# Fitting an antibody to a helical face of Tlp

A helix that exposes phenylalanines among lysines and arginines poses a mixed chemical problem. The aromatic rings offer surface to bury, but their charged neighbours need either water or a polar partner. Such a site lies on Tlp, a small, acid-soluble spore protein from Bacillaceae, and the binder here is an antibody Fv. All structures and binding effects described below are predicted rather than measured.

The target sequence: MEWQAKPDDRSDNAEKIRNTIENTKENMRKADFSMKFSNEQDKQNAIEKNQRRKESIEGLQKELQEEQAFSNRND

The starting Fv: VH: QVQLVQSGAEVKKPGSSVKVSCKAFGGLSNLPALSWVRQAPGQGLEWMGRINLVFGTINYAQKFQGRVTLIADKSTNTAYMELSSLRSEDTAVYYCAGLLLTEDDNGRVIWGQGTMVTVSS VL: DIQMTQSPSSLSASVGDRVTITCRASQGVSTLLAWYQQKPEKAPKSLIYAADNLESGVPSRFSGSGSGTDFTLTISSLQPEDFATYYCQQYKSSLSTFGGGTKVEIK

Folding the sequences together gives this model.
């Protein structure tokens, strides 16, 4: 198994992470709104999916901290 | 900004079908839902159904159940309403109506320009 | 289905009058009610969402109130451009419905 080089694009990684967080938050807002006119199965599915989105945001927020710490060291 | 632009007027014979398109400039995926509403000459607004663009669920008004089909094609940002077994009383202006999410987590409706469908024998 | 009873069905008024239009829902709809203005041969225009939230660009003489089953649209001082038909819509249930409309005519 070969190690593949990762892109050396640290300068905008924090911005990519922020954008992913904001898109995920917006998807949560859309799902919450759509529950108002949805059947009970769709509501339950949306609640479960929004819980996974919340956990993903928490992980992305930690990753953002690491990227900001890395960027500050390179200044 | 999402803008809804509908297909042109149609003249149909009784017993046929009509398929009205509604293209969402600014992206269909940016709408939580899209409804279809019609208005016969001199009459009020009549809700026909809604496609939930988050879950894919479709709800039809009881009056139209079995005759109306709602379709969303996110790849072309176009929604469709197909009404079958047309009768003269189906003569109306048909509107698509998109439901936008406001910053305060409420919905507000944006309207297409309307499509006149005339059913005449 | 939730039936929306809108009254009056029509009214005549003069410029400067205070106009009140009501909608009653057959079941509670919380605040999930919208108001629309429609002029002849035009698509409806959104005025108010969520019972009392004024749409952007709508003049402040328009206001909405109510929750549950009883809702009111008020025009505090009627202007020439306000002569139109007004509709309410509930969007709480999975099957949305409109009121029958109120035509506001010049006296």
């Amino acid at each position: 198994m070969e190690w593949q080089a990762k892109p050396d694009d640290r300068s905008d990684n924090a911005e990519k992470i922020r954008n992913t967080i904001e898109n995920t938050k917006e998807n949560m807002r859309k799902a919450d709104f759509s529950m108002k006119f949805s059947n009970e199965q769709d509501k339950q599915n949306a609640i479960e999916k929004n819980q996974r989105r919340k956990e993903s945001i928490e992980g992305l927020q930690k990753e953002l901290q690491e990227e900001q710490a890395f960027s500050n060291r390179n200044d | 900004q999402v803008q809804l632009v509908q297909s042109g007027a149609e003249v149909k014979k009784p017993g046929s079908s009509v398929k009205v398109s509604c293209k969402a400039f600014g992206g269909l995926s940016n709408l939580p839902a899209l409804s279809w509403v019609r208005q016969a000459p001199g009459q009020g607004l009549e809700w026909m159904g809604r496609i939930n663009l988050v879950f894919g669920t479709i709800n039809y008004a009881q009056k139209f159940q079995g005759r109306v089909t709602l379709i969303a094609d996110k790849s072309t940002n176009t929604a469709y309403m197909e009404l079958s077994s047309l009768r003269s009383e189906d003569t109306a202006v048909y509107y698509c109506a998109g439901l936008l999410l406001t910053e305060d987590d409420n919905g507000r409706v944006i309207w297409g320009q309307g499509t006149m469908v005339t059913v005449s024998s | 289905d939730i039936q929306m009873t809108q009254s009056p069905s029509s009214l005549s008024a003069s410029v400067g009058d205070r106009v009140t239009i009501t909608c009653r829902a057959s079941q509670g709809v919380s605040t999930l009610l919208a108001w629309y203005q429609q002029k002849p041969e035009k698509a409806p225009k959104s005025l108010i969402y969520a019972a009392d939230n004024l749409e952007s660009g709508v003049p402040s003489r328009f206001s909405g109130s109510g929750s549950g089953t009883d809702f009111t649209l008020t025009i505090s001082s009627l202007q020439p451009e306000d002569f139109a038909t007004y509709y309410c819509q509930q969007y709480k249930s999975s099957l949305s419905t409109f009121g029958g409309g109120t035509k506001v005519e010049i006296k």

Numbering runs sequentially along each chain, without an antibody numbering scheme. Each mutant is built from, and compared with, the best design so far, called the parent.

## The heavy-chain loops along the helix

Heavy-chain D105V is predicted to underperform the parent. The aspartate, in CDR-H3, forms a salt bridge with target R29. Valine has no charge to offer the arginine, which probably explains the loss, although the mutant cannot be placed reliably on the target.

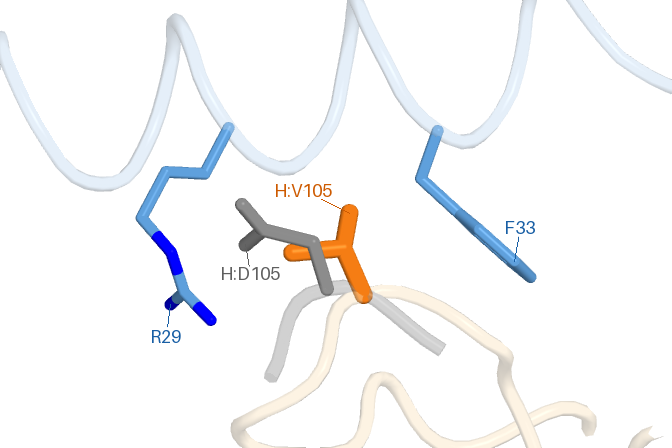
Heavy-chain D105V with target R29 and F33, showing the old side chain in gray, the new one in orange and target residues in blue. Throughout, dashed lines are the polar contacts of just the one model drawn; the text goes by what most predictions agree on, which may be fewer bonds.

Heavy-chain V54Y+G107R, placed in the parent, shifts predicted binding sharply for the worse. V54 in CDR-H2 rests against target S34, while G107 in CDR-H3 just brushes target F33. Both replacements are much larger and may crowd the helix, but the modelled complex is uncertain and neither can be singled out.

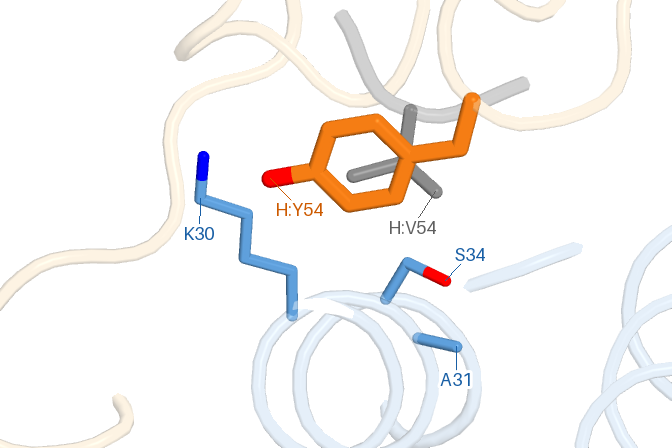
Heavy-chain V54Y with target K30, A31 and S34.

With heavy-chain L101S, computed binding heads steeply downward. This CDR-H3 leucine lies against target R29, K30 and F33, where the hydrocarbon stems of arginine and lysine can extend the ring's greasy surface. No dependable structure emerges for serine, which is presumably too small and polar to cover that patch.

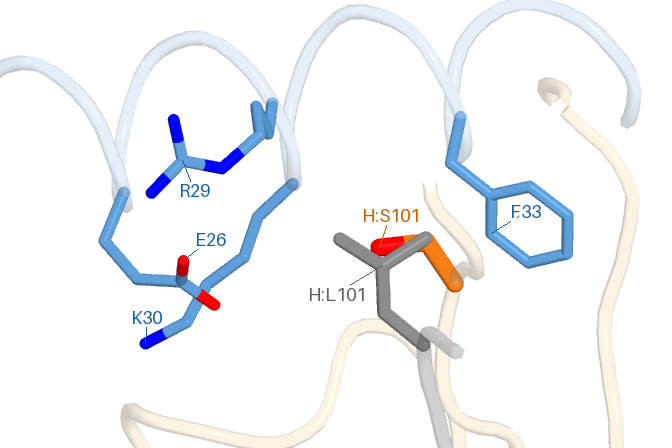
Heavy-chain L101S with target E26, R29, K30 and F33.

Heavy-chain L53F retains about the parent's predicted affinity. Neither side chain makes a lasting contact with the target. Elsewhere, light-chain L32 gains contact with target K36, and heavy-chain T57 loses its hydrogen bond to target D42. The starting design remains the parent.

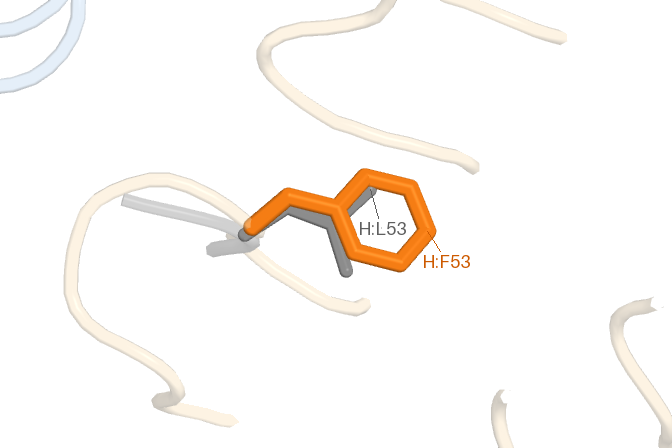
Heavy-chain L53F, with no target residue near enough to draw.

## The light-chain edge

Light-chain S30D outperforms the parent in the prediction and is carried forward. Neither serine nor aspartate holds a steady target contact from this CDR-L1 position, so contacts do not explain the gain. A longer-range attraction to the target's basic residues is one possibility.

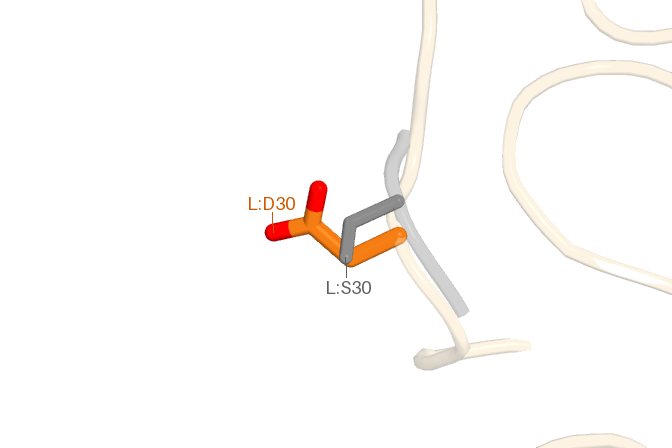
Light-chain S30D, with no target residue within drawing range.

Adding light-chain K92G+S94T shifts modelled binding favorably, and both CDR-L3 mutations join the parent. Position 92 only grazes target K36 before and after, while T94 reaches target S38, a contact serine lacks. Heavy-chain R50 gains a hydrogen bond to the backbone of target F37, heavy-chain V54 meets target A31, and heavy-chain F55 trades target S34 and S38 for N45. Removing a lysine near another lysine may help, as may threonine's extra methyl group, but their contributions cannot be separated.

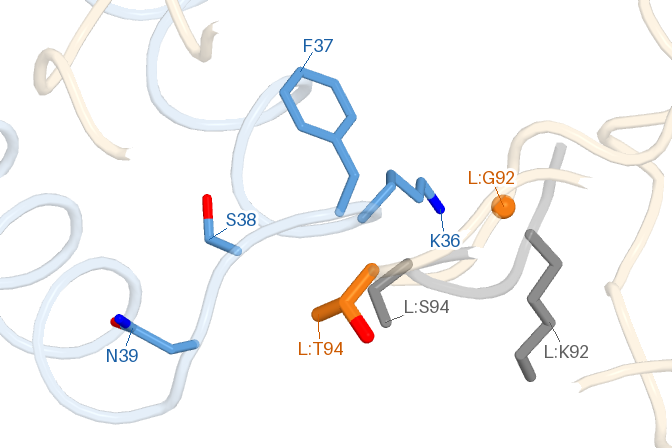
Light-chain K92G+S94T with target K36, F37, S38 and N39.

## Around target K30

For heavy-chain S29D, predicted binding moves neither up nor down, and the mutation is not kept. This CDR-H1 residue hydrogen-bonds to target K30 through its backbone, which aspartate does just as serine does. The added charge brings no evident benefit.

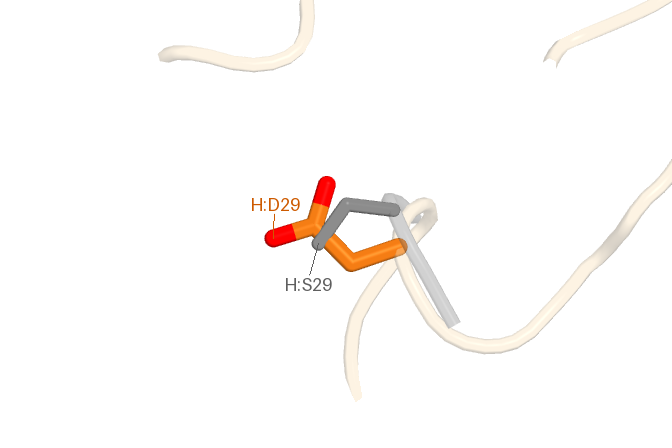
Heavy-chain S29D, drawn without target residues.

Heavy-chain L101Y has greatly diminished predicted affinity. Leucine's fit against target R29, K30 and F33 gives way to a complex that cannot be modelled with confidence. Since both small serine and large tyrosine fare badly, the patch seems to need a particular size and shape of nonpolar side chain.

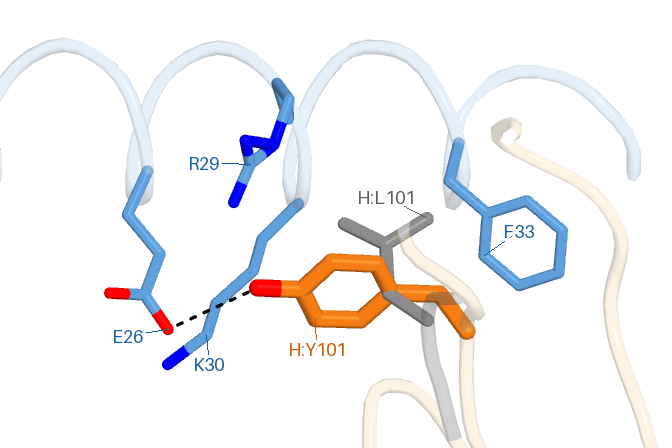
Heavy-chain L101Y with target E26, R29, K30 and F33.

## The target's loop and the helix beyond it

Light-chain T94M is predicted to perform like the parent. Methionine keeps the contact with target S38 and extends to N39. Touching more of this polar loop apparently adds little, so threonine stays.

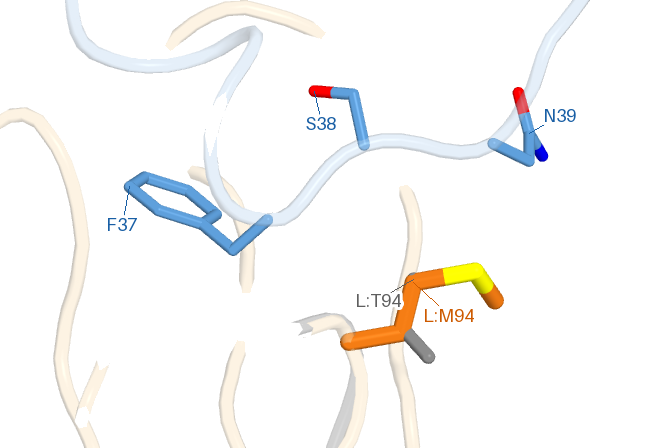
Light-chain T94M with target F37, S38 and N39.

Light-chain T94V leaves computed binding about where it was. Valine swaps threonine's hydroxyl for a methyl and only skims target F37, S38 and N39. Neither the hydroxyl nor firm contact with target S38 looks essential here, and the parent is unchanged.

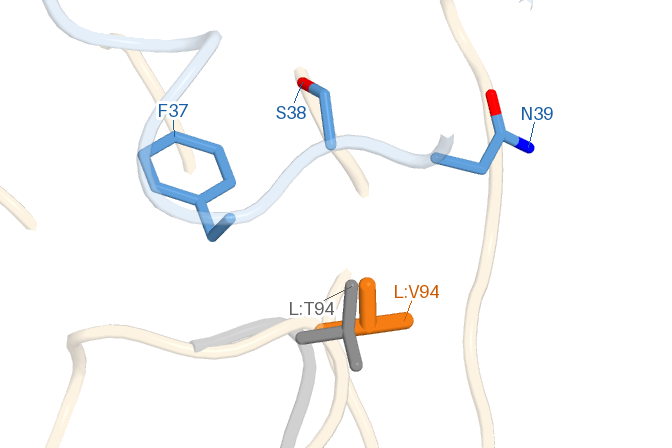
Light-chain T94V with target F37, S38 and N39.

With heavy-chain F55Y, the predicted direction of binding is downward. The CDR-H2 phenylalanine lies against target D42, N45 and A46, whereas tyrosine keeps only A46. The added hydroxyl may be hard to accommodate, displacing the ring.

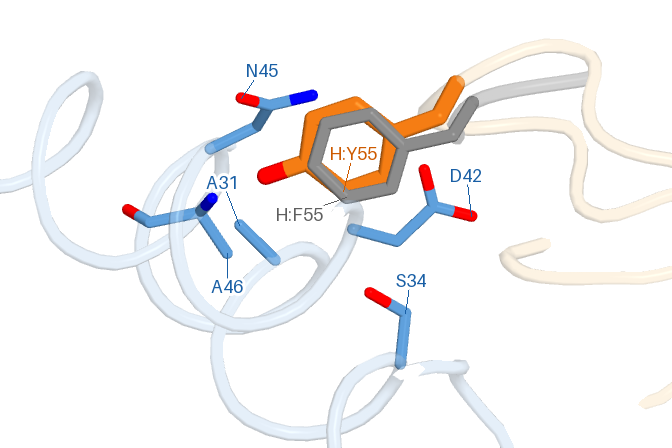
Heavy-chain F55Y with target A31, S34, D42, N45 and A46.

## The aromatic patch and its basic rim

Heavy-chain N106D retains the parent's expected affinity and is not adopted. Asparagine and aspartate are similar in shape, and each makes only glancing contact with target F33, so this CDR-H3 position appears peripheral.

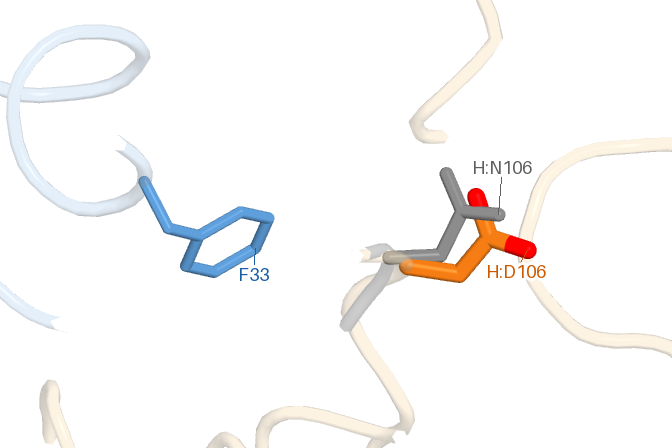
Heavy-chain N106D with target F33.

Heavy-chain N52D+L101S is predicted to underperform the parent by a wide margin. In the parent, N52 touches target F37 and hydrogen-bonds to target S38, while L101 covers target R29, K30 and F33. The mutant has no reliable bound structure. L101S alone is very damaging in the starting design, so the effect of N52D remains unknown.

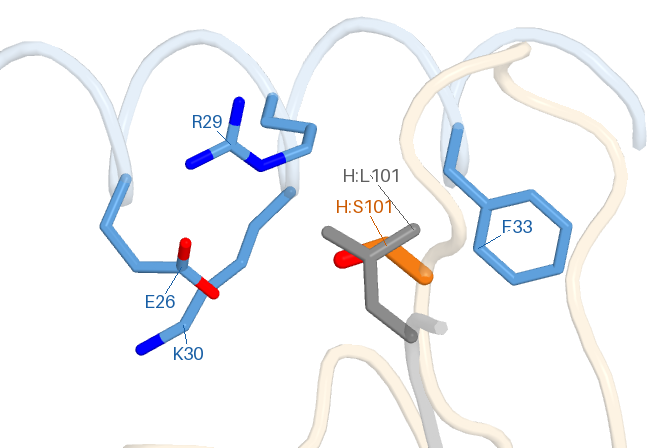
Heavy-chain L101S with target E26, R29, K30 and F33.

Placing light-chain G92R in the parent shifts modelled binding unfavorably. Arginine, like glycine, scarcely reaches target K36, and heavy-chain R50 loses its hydrogen bond to the backbone of target F37. That bond is also absent in the earlier parent with light-chain K92, suggesting that a long, positive side chain suits this spot poorly.

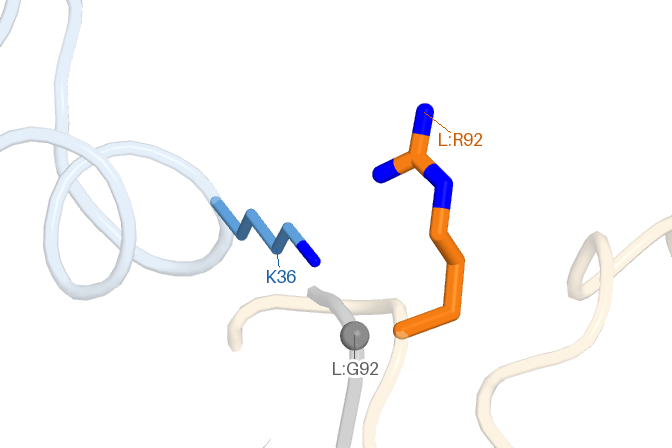
Light-chain G92R with target K36.

For heavy-chain L101M + light-chain T94G, predicted binding falls steeply. Methionine still meets target R29, K30 and F33, but glycine gives up target S38. The hydrogen bonds from heavy-chain S29 to target K30 and from heavy-chain R50 to target F37 disappear, while the backbone of heavy-chain D105 gains one to target K36. A poorer methionine fit, a more flexible CDR-L3, or both could be responsible.

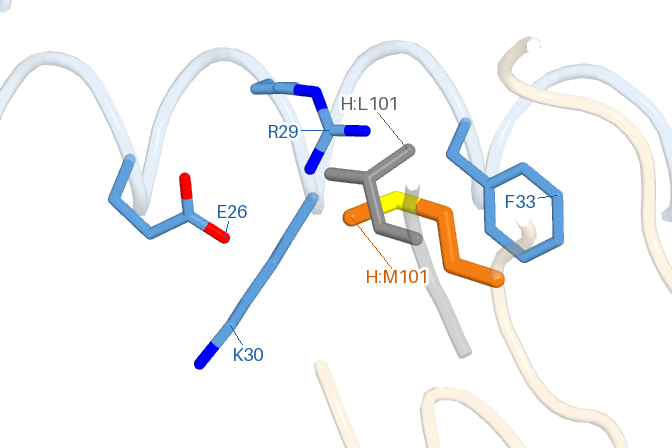
Heavy-chain L101M with target E26, R29, K30 and F33.

Heavy-chain L99A has lower computed affinity than the parent. This CDR-H3 leucine spans target F33 and F37, and alanine reaches only F33. Heavy-chain F55 also exchanges target N45 for S34, but reduced cover over target F37 is the simplest explanation.

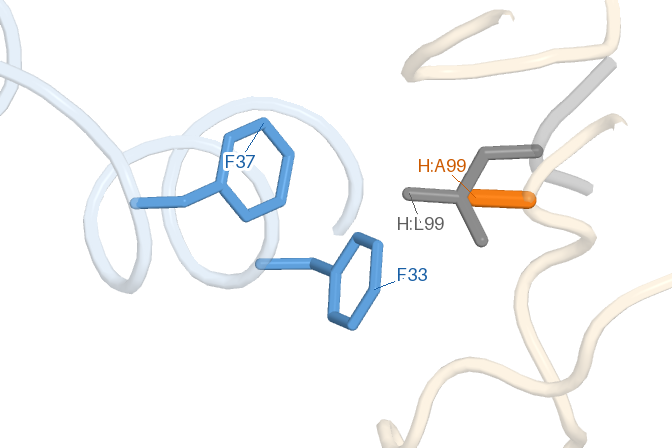
Heavy-chain L99A with target F33 and F37.

Light-chain D30S, a reversion, performs like the parent in the prediction. Aspartate's faint contact with target K36 goes, heavy-chain N52 leaves target F37, and heavy-chain F55 moves from target N45 to S34. Aspartate stays, though its earlier benefit now looks uncertain or dependent on context. Perhaps it matters more while light-chain K92 is present.

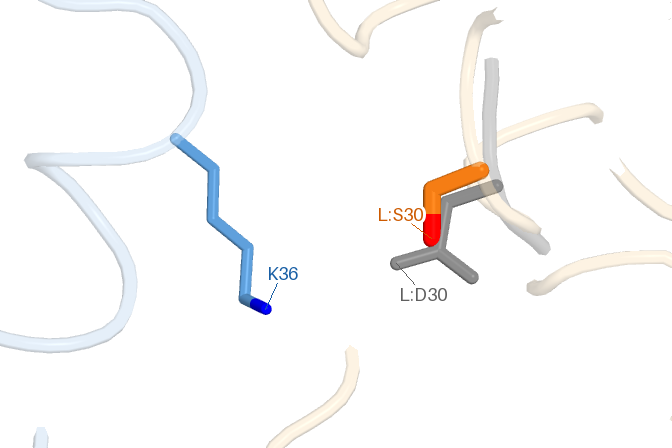
Light-chain D30S with target K36.

Heavy-chain P32L shifts predicted binding favorably and is kept. Proline in CDR-H1 touches target F33, while leucine reaches both F33 and K30, plausibly burying more of the patch formed by the ring and the lysine stem. The surrounding contacts adjust too. Heavy-chain F55 gains target A31, S34 and M35 while releasing N45, heavy-chain N52 loses target F37, and heavy-chain L99 loses target F33. The gain may therefore reflect both the new side chain and a reseated interface.

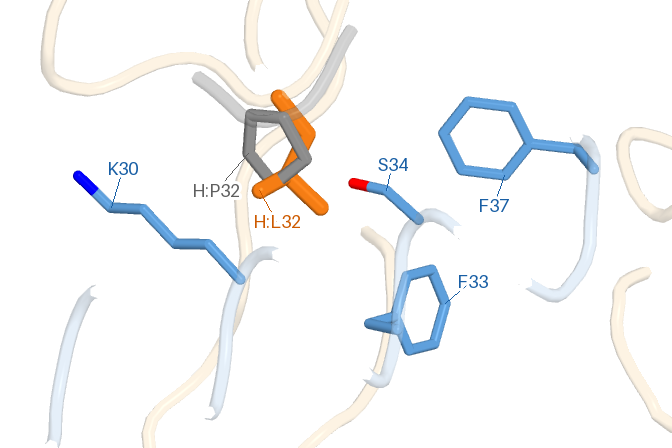
Heavy-chain P32L with target K30, F33, S34 and F37.

## The whole interface

The best design combines heavy-chain P32L with light-chain S30D+K92G+S94T. It is predicted to bind far better than the starting Fv, and its interface is modelled with confidence.

Its sequence: VH: QVQLVQSGAEVKKPGSSVKVSCKAFGGLSNLLALSWVRQAPGQGLEWMGRINLVFGTINYAQKFQGRVTLIADKSTNTAYMELSSLRSEDTAVYYCAGLLLTEDDNGRVIWGQGTMVTVSS VL: DIQMTQSPSSLSASVGDRVTITCRASQGVDTLLAWYQQKPEKAPKSLIYAADNLESGVPSRFSGSGSGTDFTLTISSLQPEDFATYYCQQYGSTLSTFGGGTKVEIK

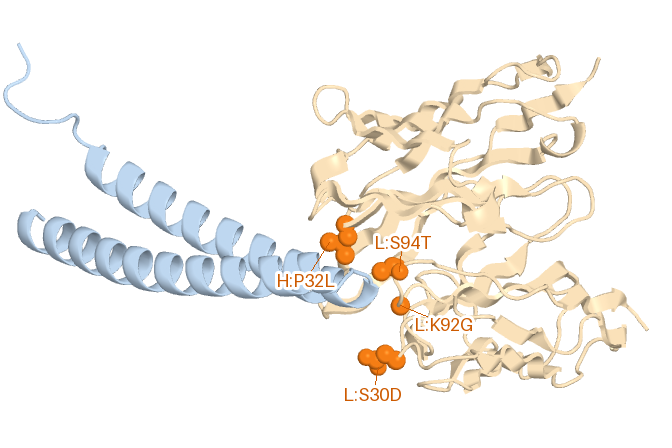
The final complex, with the target in pale blue, the binder in pale orange and side chains that differ from the start as orange spheres.

The predictions favor aliphatic cover over target F33, F37 and the neighbouring stems of R29 and K30, supplied by leucines at heavy-chain positions 32, 99 and 101. Beside that core, they prefer phenylalanine at heavy-chain 55 and an aspartate at heavy-chain 105 to pair with target R29. Heavy-chain R50, N52 and T57 add modelled hydrogen bonds to the target's F37 backbone, S38 and D42, respectively, though their individual worth is untested.

On the light chain, the predictions favor glycine over arginine at position 92, near target K36, and accept threonine, valine or methionine at 94. The heavy chain is less forgiving: they argue against serine or tyrosine at 101, shortening L99 to alanine, adding a hydroxyl to F55, and replacing the charge of D105 with a nonpolar group.